Nanobody variants against a prophage protein

Target, a prophage protein: MEKKVIIGGKEVRLVSSGATPIFYKNAFKADFFEDFGEIMEIADTASKAKKGQEMKALLPMFKSGQIAKLYNFMWVYAKNADQSIKPLDEWIESFDEFPLFDFLQELMDLMMSSITTKKG

Starting nanobody, numbered sequentially along its chain: EVQLVESGGGVVQPGGSLRLSCAASGFFLLFYNMYWYRQAAGIERELIARIRFTGNIEYVDSVKGRFTISRDNSENTMYLQMNSLRAEDTGLYYCAKHTHRYGEGSYAIWGQGTLVTVSS

In silico complex, binder last:
């Protein structure tokens, strides 16, 4: 699966692959499926919020460690699309803004495509 | 509605301290570069401090070592701790959000400002 998003005026390509959980573990020394579960909680909270109240619903539940995992997922899918991008810390510093929640649905689609094992 | 509201300004003697707050609404400040500016009477606004969404902080030389920028992402609020205040620090202090619109470049959204007076 491939997605394109605009981050800080830059087009970023995001690609899922069957090897994504292994790449994630190698890059971050963390379990893809455990961190995926935390992202699903964020997405569930956002989907249950009333229109115009998504921000209020997320603020008290949101921890800095959970944000870092959103960056991890974004980077691994960007790396799949373009092997020349820098390590996460350097890559993130190339942007002037990174509104992660604007891309949450695209990220969820990529993450779901990474764990489904359906035959074509 | 995107809004920035500064508070915490006041009158202090030289060598004193103040803590300014910048409360953000309508966006998650965590995802954006945030800035403190000041404006003395008859002078252009001067950038004094920046915190990047990644957490990286920069100060201009005139405030380095005296001012400390921080944020509380769970309260969606940025702070400026001002120590060892001098008469030349007198001015209207603004927080700003810079953002990028695709095809239009970068621009700033400003608060109303909070007045800091250092009486000599």
């Amino acid at each position: 699966m491939e997605k394109k998003v605009i981050i800080g005026g830059k087009e970023v390509r995001l690609v899922s692959s069957g090897a994504t959980p292994i790449f994630y573990k190698n890059a971050f020394k963390a379990d893809f499926f455990e961190d995926f579960g935390e992202i699903m909680e964020i997405a569930d909270t956002a989907s249950k919020a009333k229109k115009g109240q998504e921000m209020k619903a997320l603020l008290p539940m949101f921890k800095s460690g959970q944000i870092a995992k959103l960056y991890n997922f974004m980077w691994v899918y960007a790396k799949n699309a373009d092997q020349s991008i820098k390590p996460l810390d350097e890559w993130i510093e190339s942007f002037d803004e990174f509104p992660l929640f604007d891309f949450l649905q695209e990220l969820m689609d990529l993450m779901m495509s990474s764990i489904t094992t359906k035959k074509g | 509605e995107v809004q920035l509201v500064e508070s915490g300004g006041g009158v202090v003697q030289p060598g004193g301290s103040l803590r300014l707050s910048c409360a953000a609404s309508g966006f998650f400040l965590l995802f954006y570069n945030m800035y403190w500016y000041r404006q003395a009477a008859g002078i252009e606004r001067e950038l004094i401090a920046r915190i990047r969404f990644t957490g990286n902080i920069e100060y201009v030389d005139s405030v380095k070592g005296r001012f400390t920028i921080s944020r509380d992402n769970s309260e969606n609020t940025m702070y400026l701790q001002m120590n060892s205040l001098r008469a030349e620090d007198t001015g209207l202090y603004y927080c700003a959000k810079h953002t990028h619109r695709y095809g239009e470049g970068s621009y700033a959204i400003w608060g109303q400002g909070t007045l800091v007076t250092v009486s000599s």

Every structure and outcome here is a model's prediction, untested by experiment.

1. To begin with a basic question, what does L30V do to affinity for the target? It raises the predicted affinity. In the binder's CDR1, Leu30 rests against the target's Phe62 and Ile67, whereas valine only grazes Phe62. Binder Phe31 now reaches Phe62, while binder Asn76 leaves target Met55. The shorter side chain may give the neighbouring ring room to settle. L30V enters the baseline.

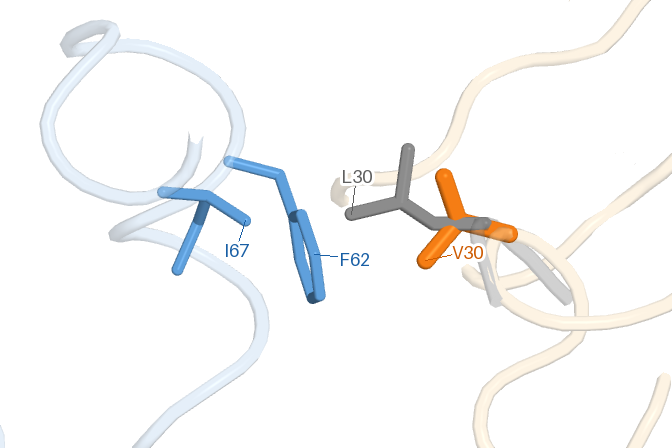
L30V, with the old side chain in gray, the new one in orange and target Phe62 and Ile67 in blue. Throughout, dashed lines are the polar contacts of just the one model drawn; the text counts only contacts that most of the models share.

2. If we make I57L, do we lose affinity? No, predicted affinity stays about the same. Neither isoleucine nor leucine at this CDR2 position keeps a lasting contact with the target, so exchanging the two isomers probably changes little at the interface. The baseline keeps Ile57.

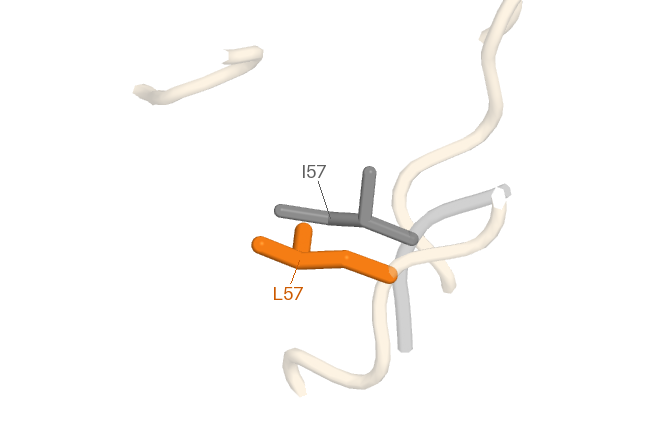
I57L, with no target residue near enough to draw.

3. Does F31N disrupt the binder's association with the target? Yes, the modelled association weakens. Phe31 in CDR1 lies against the target's Phe62, Phe98 and Leu100. Asparagine keeps the backbone hydrogen bond and packing with Phe98 and touches target Pro99, but gives up Phe62 and Leu100. New polar links from binder Arg52 and His100 to target Asp96 apparently cannot repay the lost hydrophobic packing. Phe31 stays.

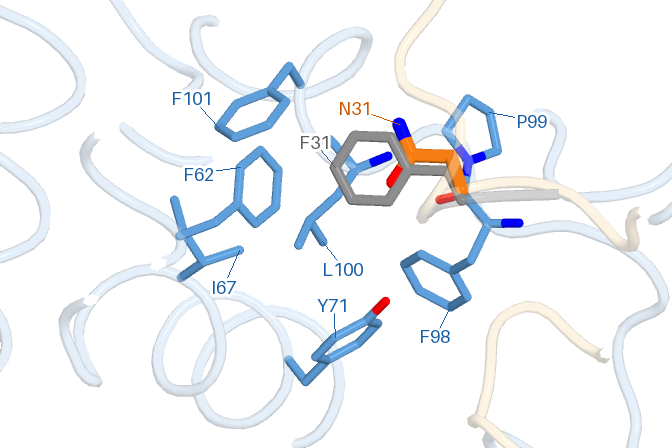
F31N among target residues including Phe62, Phe98, Pro99 and Leu100.

4. What does F53N do to affinity? It reduces it, the model predicts. Phe53 in CDR2 covers the target's Ile92 and its loop from Phe95 to Phe98. The small, polar asparagine only brushes that surface, and binder Arg52 loses its hydrogen bond to the Phe95 backbone. The site seems to need more nonpolar bulk, and the baseline is unchanged.

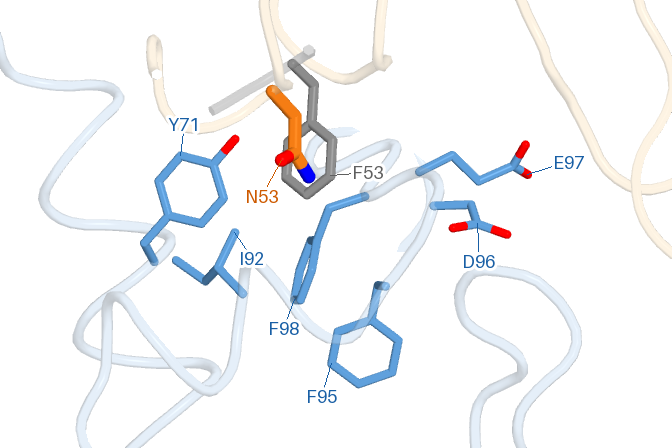
F53N beside target Tyr71, Ile92 and Phe95 through Phe98.

5. If we make F53Y instead, do we lose affinity? No, computed affinity is roughly kept. Tyrosine covers the same target loop, reaches target Tyr71 and hydrogen bonds to the Ile92 backbone. Binder Phe31 adds target Ile67, and binder Arg52 forms a salt bridge with target Asp96. The cost of stripping water from the hydroxyl may cancel these gains. The edit is not carried forward.

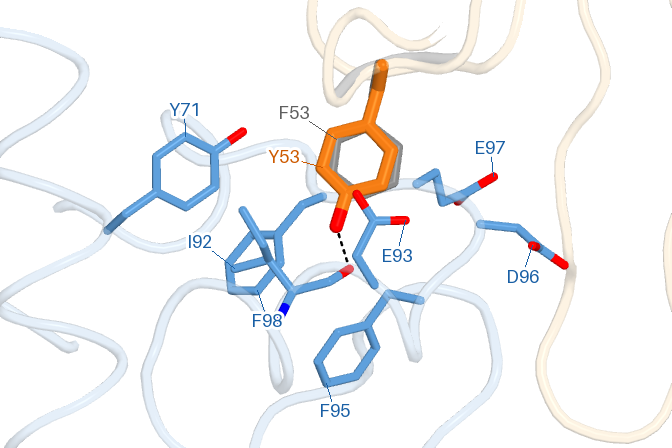
F53Y with target Tyr71, Ile92, Glu93 and Phe95 through Phe98.

6. Does A108L disrupt association? No, it is predicted to promote it. Neither alanine nor leucine at this CDR3 position steadily touches the target, although binder Phe31 gains contact with target Ile67. Leucine might support the binder's own loops, but the contacts do not establish a cause. A108L joins L30V in the baseline.

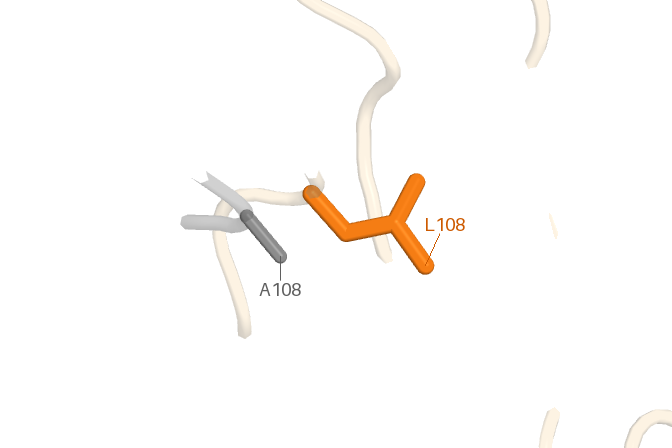
A108L, with no target residue within drawing distance.

7. What happens to affinity with F28G? It falls sharply in the prediction. Phe28 in CDR1 nestles among the target's Met55, Leu58, Leu59, Phe62 and Phe101, a largely helical hydrophobic patch. With glycine, the model cannot place the binder reliably, so there are no new contacts to read. Removing the ring probably takes away an anchor and may also loosen the loop. Phe28 remains.

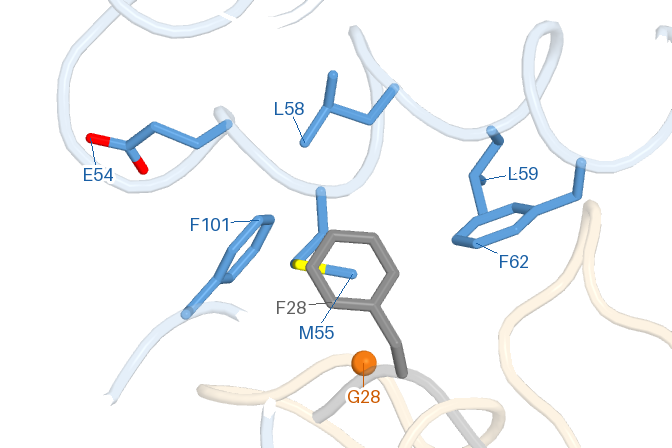
F28G with target residues including Met55, Leu58, Leu59, Phe62 and Phe101.

8. If we make T54K, does affinity suffer? Yes, predicted affinity drops a long way. Thr54 in CDR2 sits against the target's Ile92 and Glu93 and hydrogen bonds to that glutamate. Lysine touches both residues but loses the bond, and forms no salt bridge despite its opposite charge. A short, well-placed hydroxyl seems to suit this spot better than a long, flexible cation. We keep Thr54.

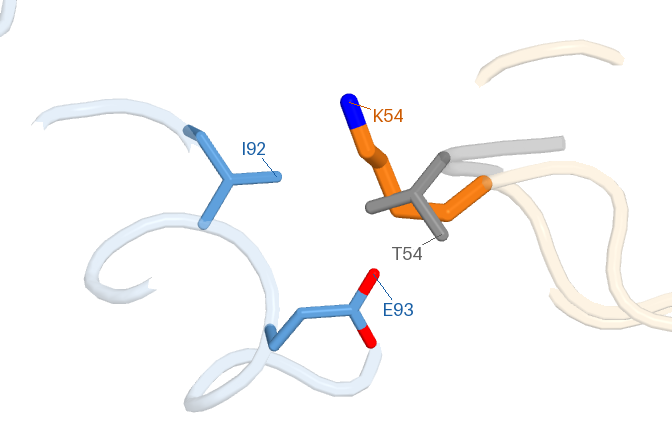
T54K next to target Ile92 and Glu93.

9. Does F31Y disturb the association? Yes, and severely, according to the model. Tyrosine retains the backbone hydrogen bond to target Phe98 and most of phenylalanine's packing, losing only target Ile67. That hardly explains so large a penalty. Perhaps the added hydroxyl sits in nonpolar surroundings without a partner. The baseline retains Phe31.

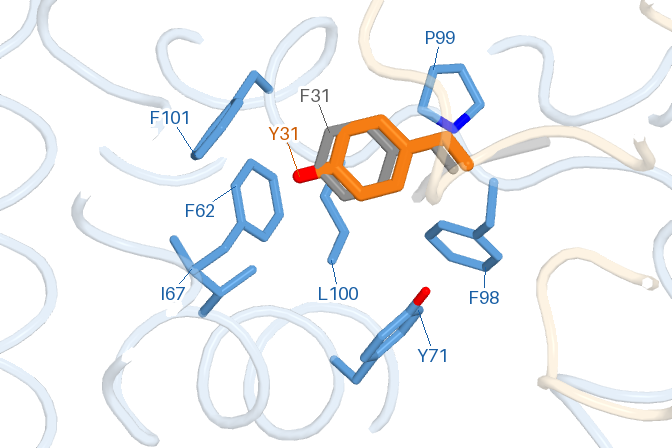
F31Y amid target Phe62, Ile67, Tyr71 and Phe98 through Phe101.

10. And what does F53L do to affinity? It raises the computed affinity. Leucine lets go of target Phe95 but still meets Ile92, Asp96, Glu97 and Phe98. Meanwhile binder Asn33 trades its earlier bond to the Asp96 backbone for a backbone-to-backbone bond, a further hydrogen bond and packing on that residue. A smaller side chain that is still hydrophobic may let the target loop fit more closely. F53L is added to the baseline.

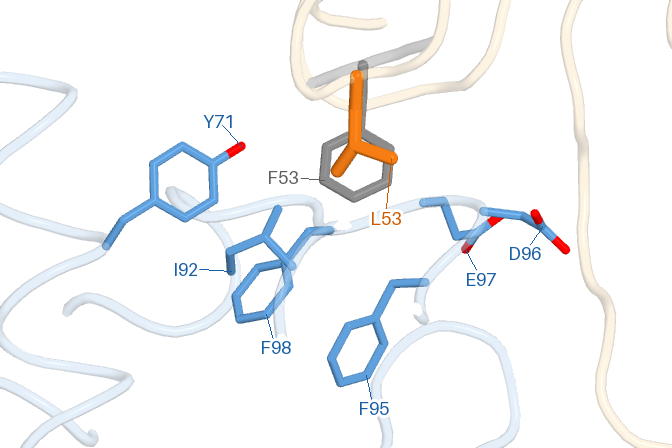
F53L alongside target Tyr71, Ile92 and Phe95 through Phe98.

11. If we make N56R, do we lose affinity? No, it is expected to hold about level. In CDR2, the hydrogen bond from Asn56 to target Glu93 gives way to packing and a salt bridge. Binder Leu53 picks up target Tyr71, but binder Arg52 loses its salt bridge to target Asp96. This round looks like an even trade, and Asn56 stays.

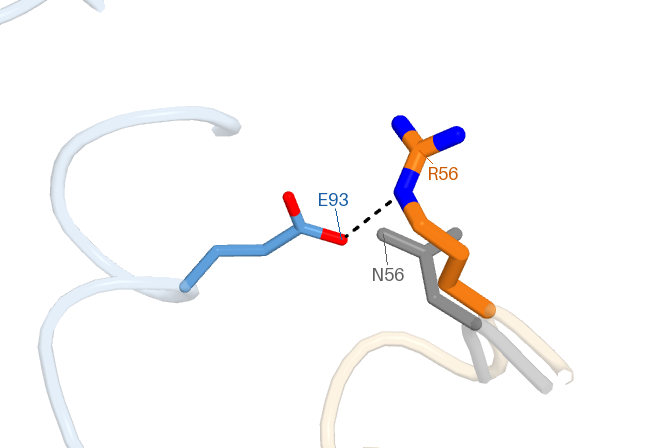
N56R beside target Glu93.

12. Does F27I disrupt the binder's hold on the target? Yes, the predicted hold is much weaker. Both side chains at this CDR1 position only skim target Met55. Farther off, binder Arg52 loses its salt bridge to target Asp96, binder His98 leaves target Glu97, and binder His100 swaps its backbone bond to Glu97 for other contacts with both acids. The ring may shape the binder's loop, since its direct contact explains little. Phe27 is retained.

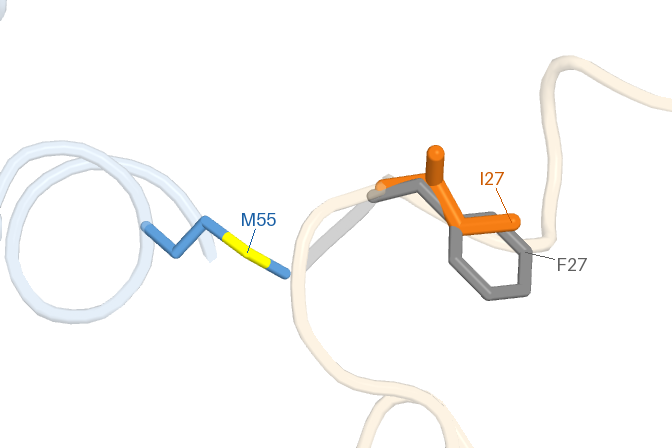
F27I near target Met55.

13. What does H100S do to affinity? It leaves the predicted affinity essentially alone. Serine in this CDR3 position keeps the backbone hydrogen bond to target Glu97 and the contact with target Gly8, losing Gly9, while binder Tyr102 gains target Ile6. A bond made through the backbone plausibly depends little on the side chain. The baseline keeps His100.

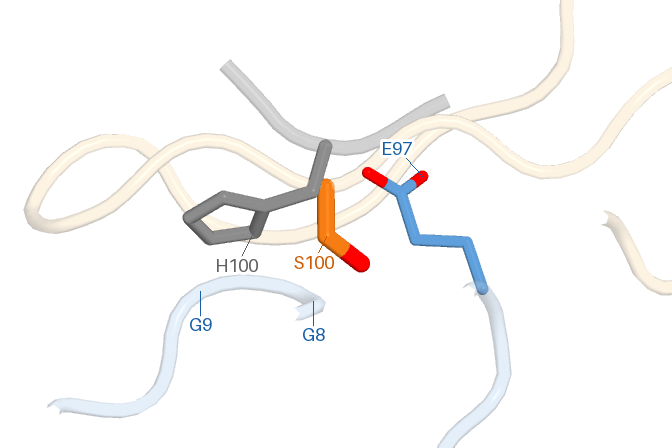
H100S with target Gly8, Gly9 and Glu97.

14. If we make F31E, do we give up affinity? Yes, a great deal of it in the model. Glutamate keeps the backbone bond to target Phe98, lies along the same loop and adds a hydrogen bond to the Leu100 backbone, but loses target Phe62 and Ile67. Binder His98 switches from packing to hydrogen bonding with target Glu97. Burying a charge among hydrophobic residues probably costs more than those bonds return. Phe31 stays.

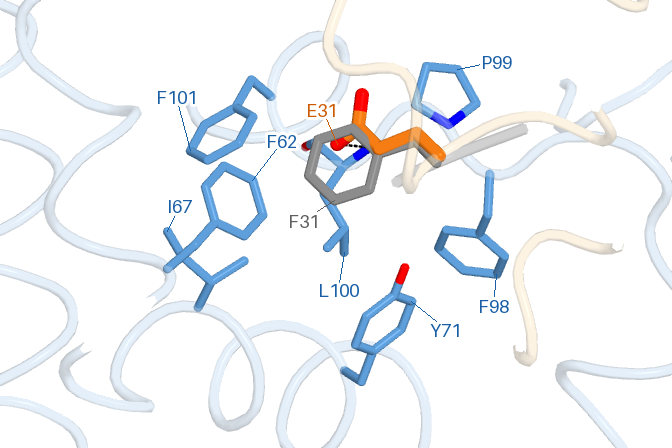
F31E among target Phe62, Ile67, Tyr71 and Phe98 through Phe101.

15. Does V30L disrupt association? Yes, restoring leucine weakens the computed association. Both side chains touch target Phe62 in this round, so the contacts do not explain the difference. The result does agree with round 1, suggesting that the more compact residue fits this part of CDR1 better. Val30 remains.

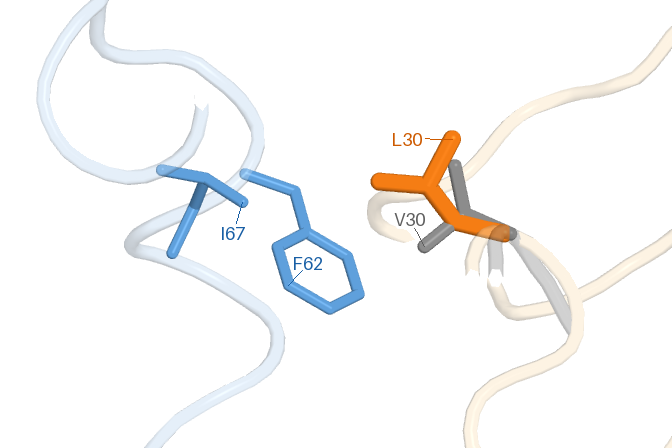
V30L beside target Phe62 and Ile67.

16. How does N33K affect affinity? It lowers the predicted affinity. Lysine in this CDR1 position keeps the backbone bond and packing with target Asp96 and replaces asparagine's other hydrogen bond with a salt bridge. Yet binder Arg52 loses its own bridge to Asp96, so the two cations may compete. Target Glu93 loses its bond with binder Asn56 while gaining one with the Thr54 backbone, and binder His98 leaves target Glu97. We keep Asn33.

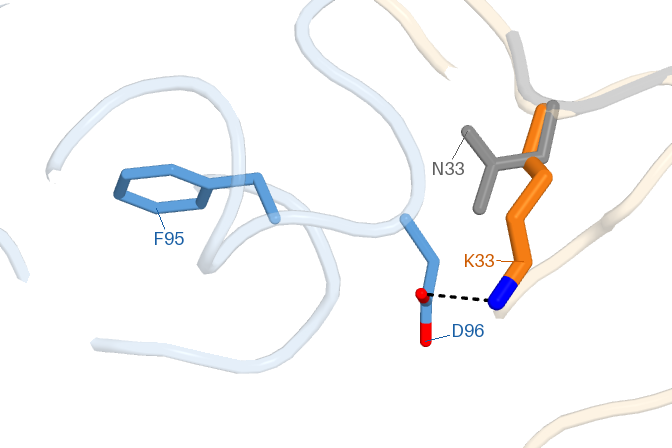
N33K next to target Phe95 and Asp96.

17. If we make T99R, do we lose affinity? Yes, modelled affinity falls. Thr99 in CDR3 lightly touches target Glu97, while arginine finds no stable partner. Binder His100 gains contacts with target Asp96 and Glu97, but the binder loses Arg52's salt bridge to Asp96, Leu53's contact with Phe98 and His98's with Glu97. The bulky side chain may unsettle its neighbours. The baseline stands.

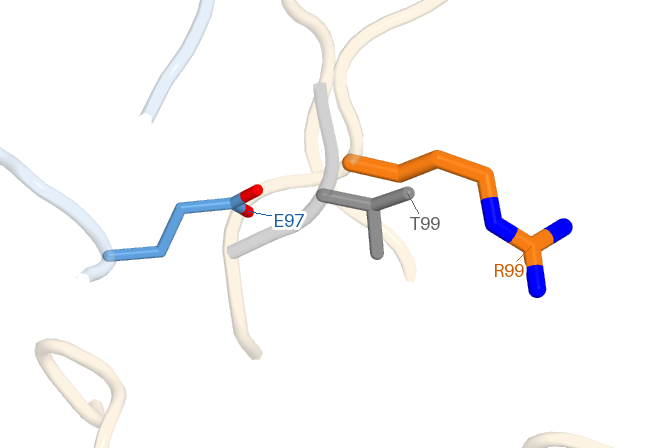
T99R near target Glu97.

The best design of the series is the baseline from round 10, L30V+F53L+A108L. It is predicted to bind far better than the start, and its interface is modelled with confidence.

Its sequence: EVQLVESGGGVVQPGGSLRLSCAASGFFLVFYNMYWYRQAAGIERELIARIRLTGNIEYVDSVKGRFTISRDNSENTMYLQMNSLRAEDTGLYYCAKHTHRYGEGSYLIWGQGTLVTVSS

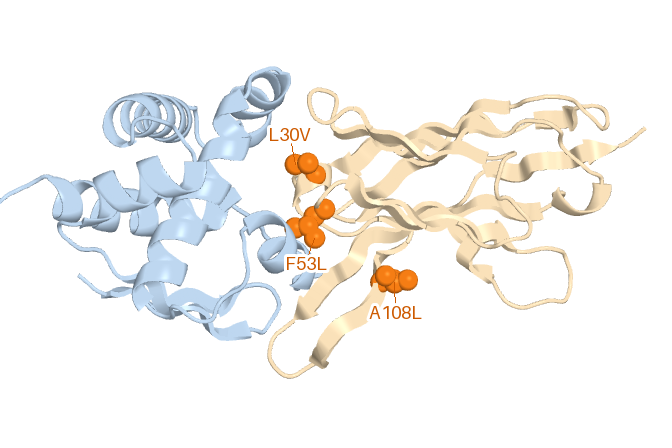
The whole final complex, with the target in pale blue, the binder in pale orange and the side chains of L30V+F53L+A108L as orange spheres.

So what does this target want from a binder? On its hydrophobic face, the predictions favor two CDR1 phenylalanines: Phe28 against target Met55, Leu58, Leu59, Phe62 and Phe101, and Phe31 spanning target Phe62, Ile67 and the loop from Phe98 to Phe101. They prefer compact hydrophobic residues at binder positions 30 and 53, valine and leucine respectively. Binder Phe27 and Leu108 are favored too, despite little or no direct contact.

Around the target's acidic Glu93, Asp96 and Glu97, the predictions favor a polar network built on binder Arg52 and the short hydrogen-bonding side chains of Asn33 and Thr54. Binder positions 56, 57 and 100 tolerate the one alternative tried at each. The predictions argue against removing the ring at 27 or 28, adding polarity or charge at 31, placing a small polar residue at 53, and putting long cations at 33, 54 or 99 merely because an acid lies nearby.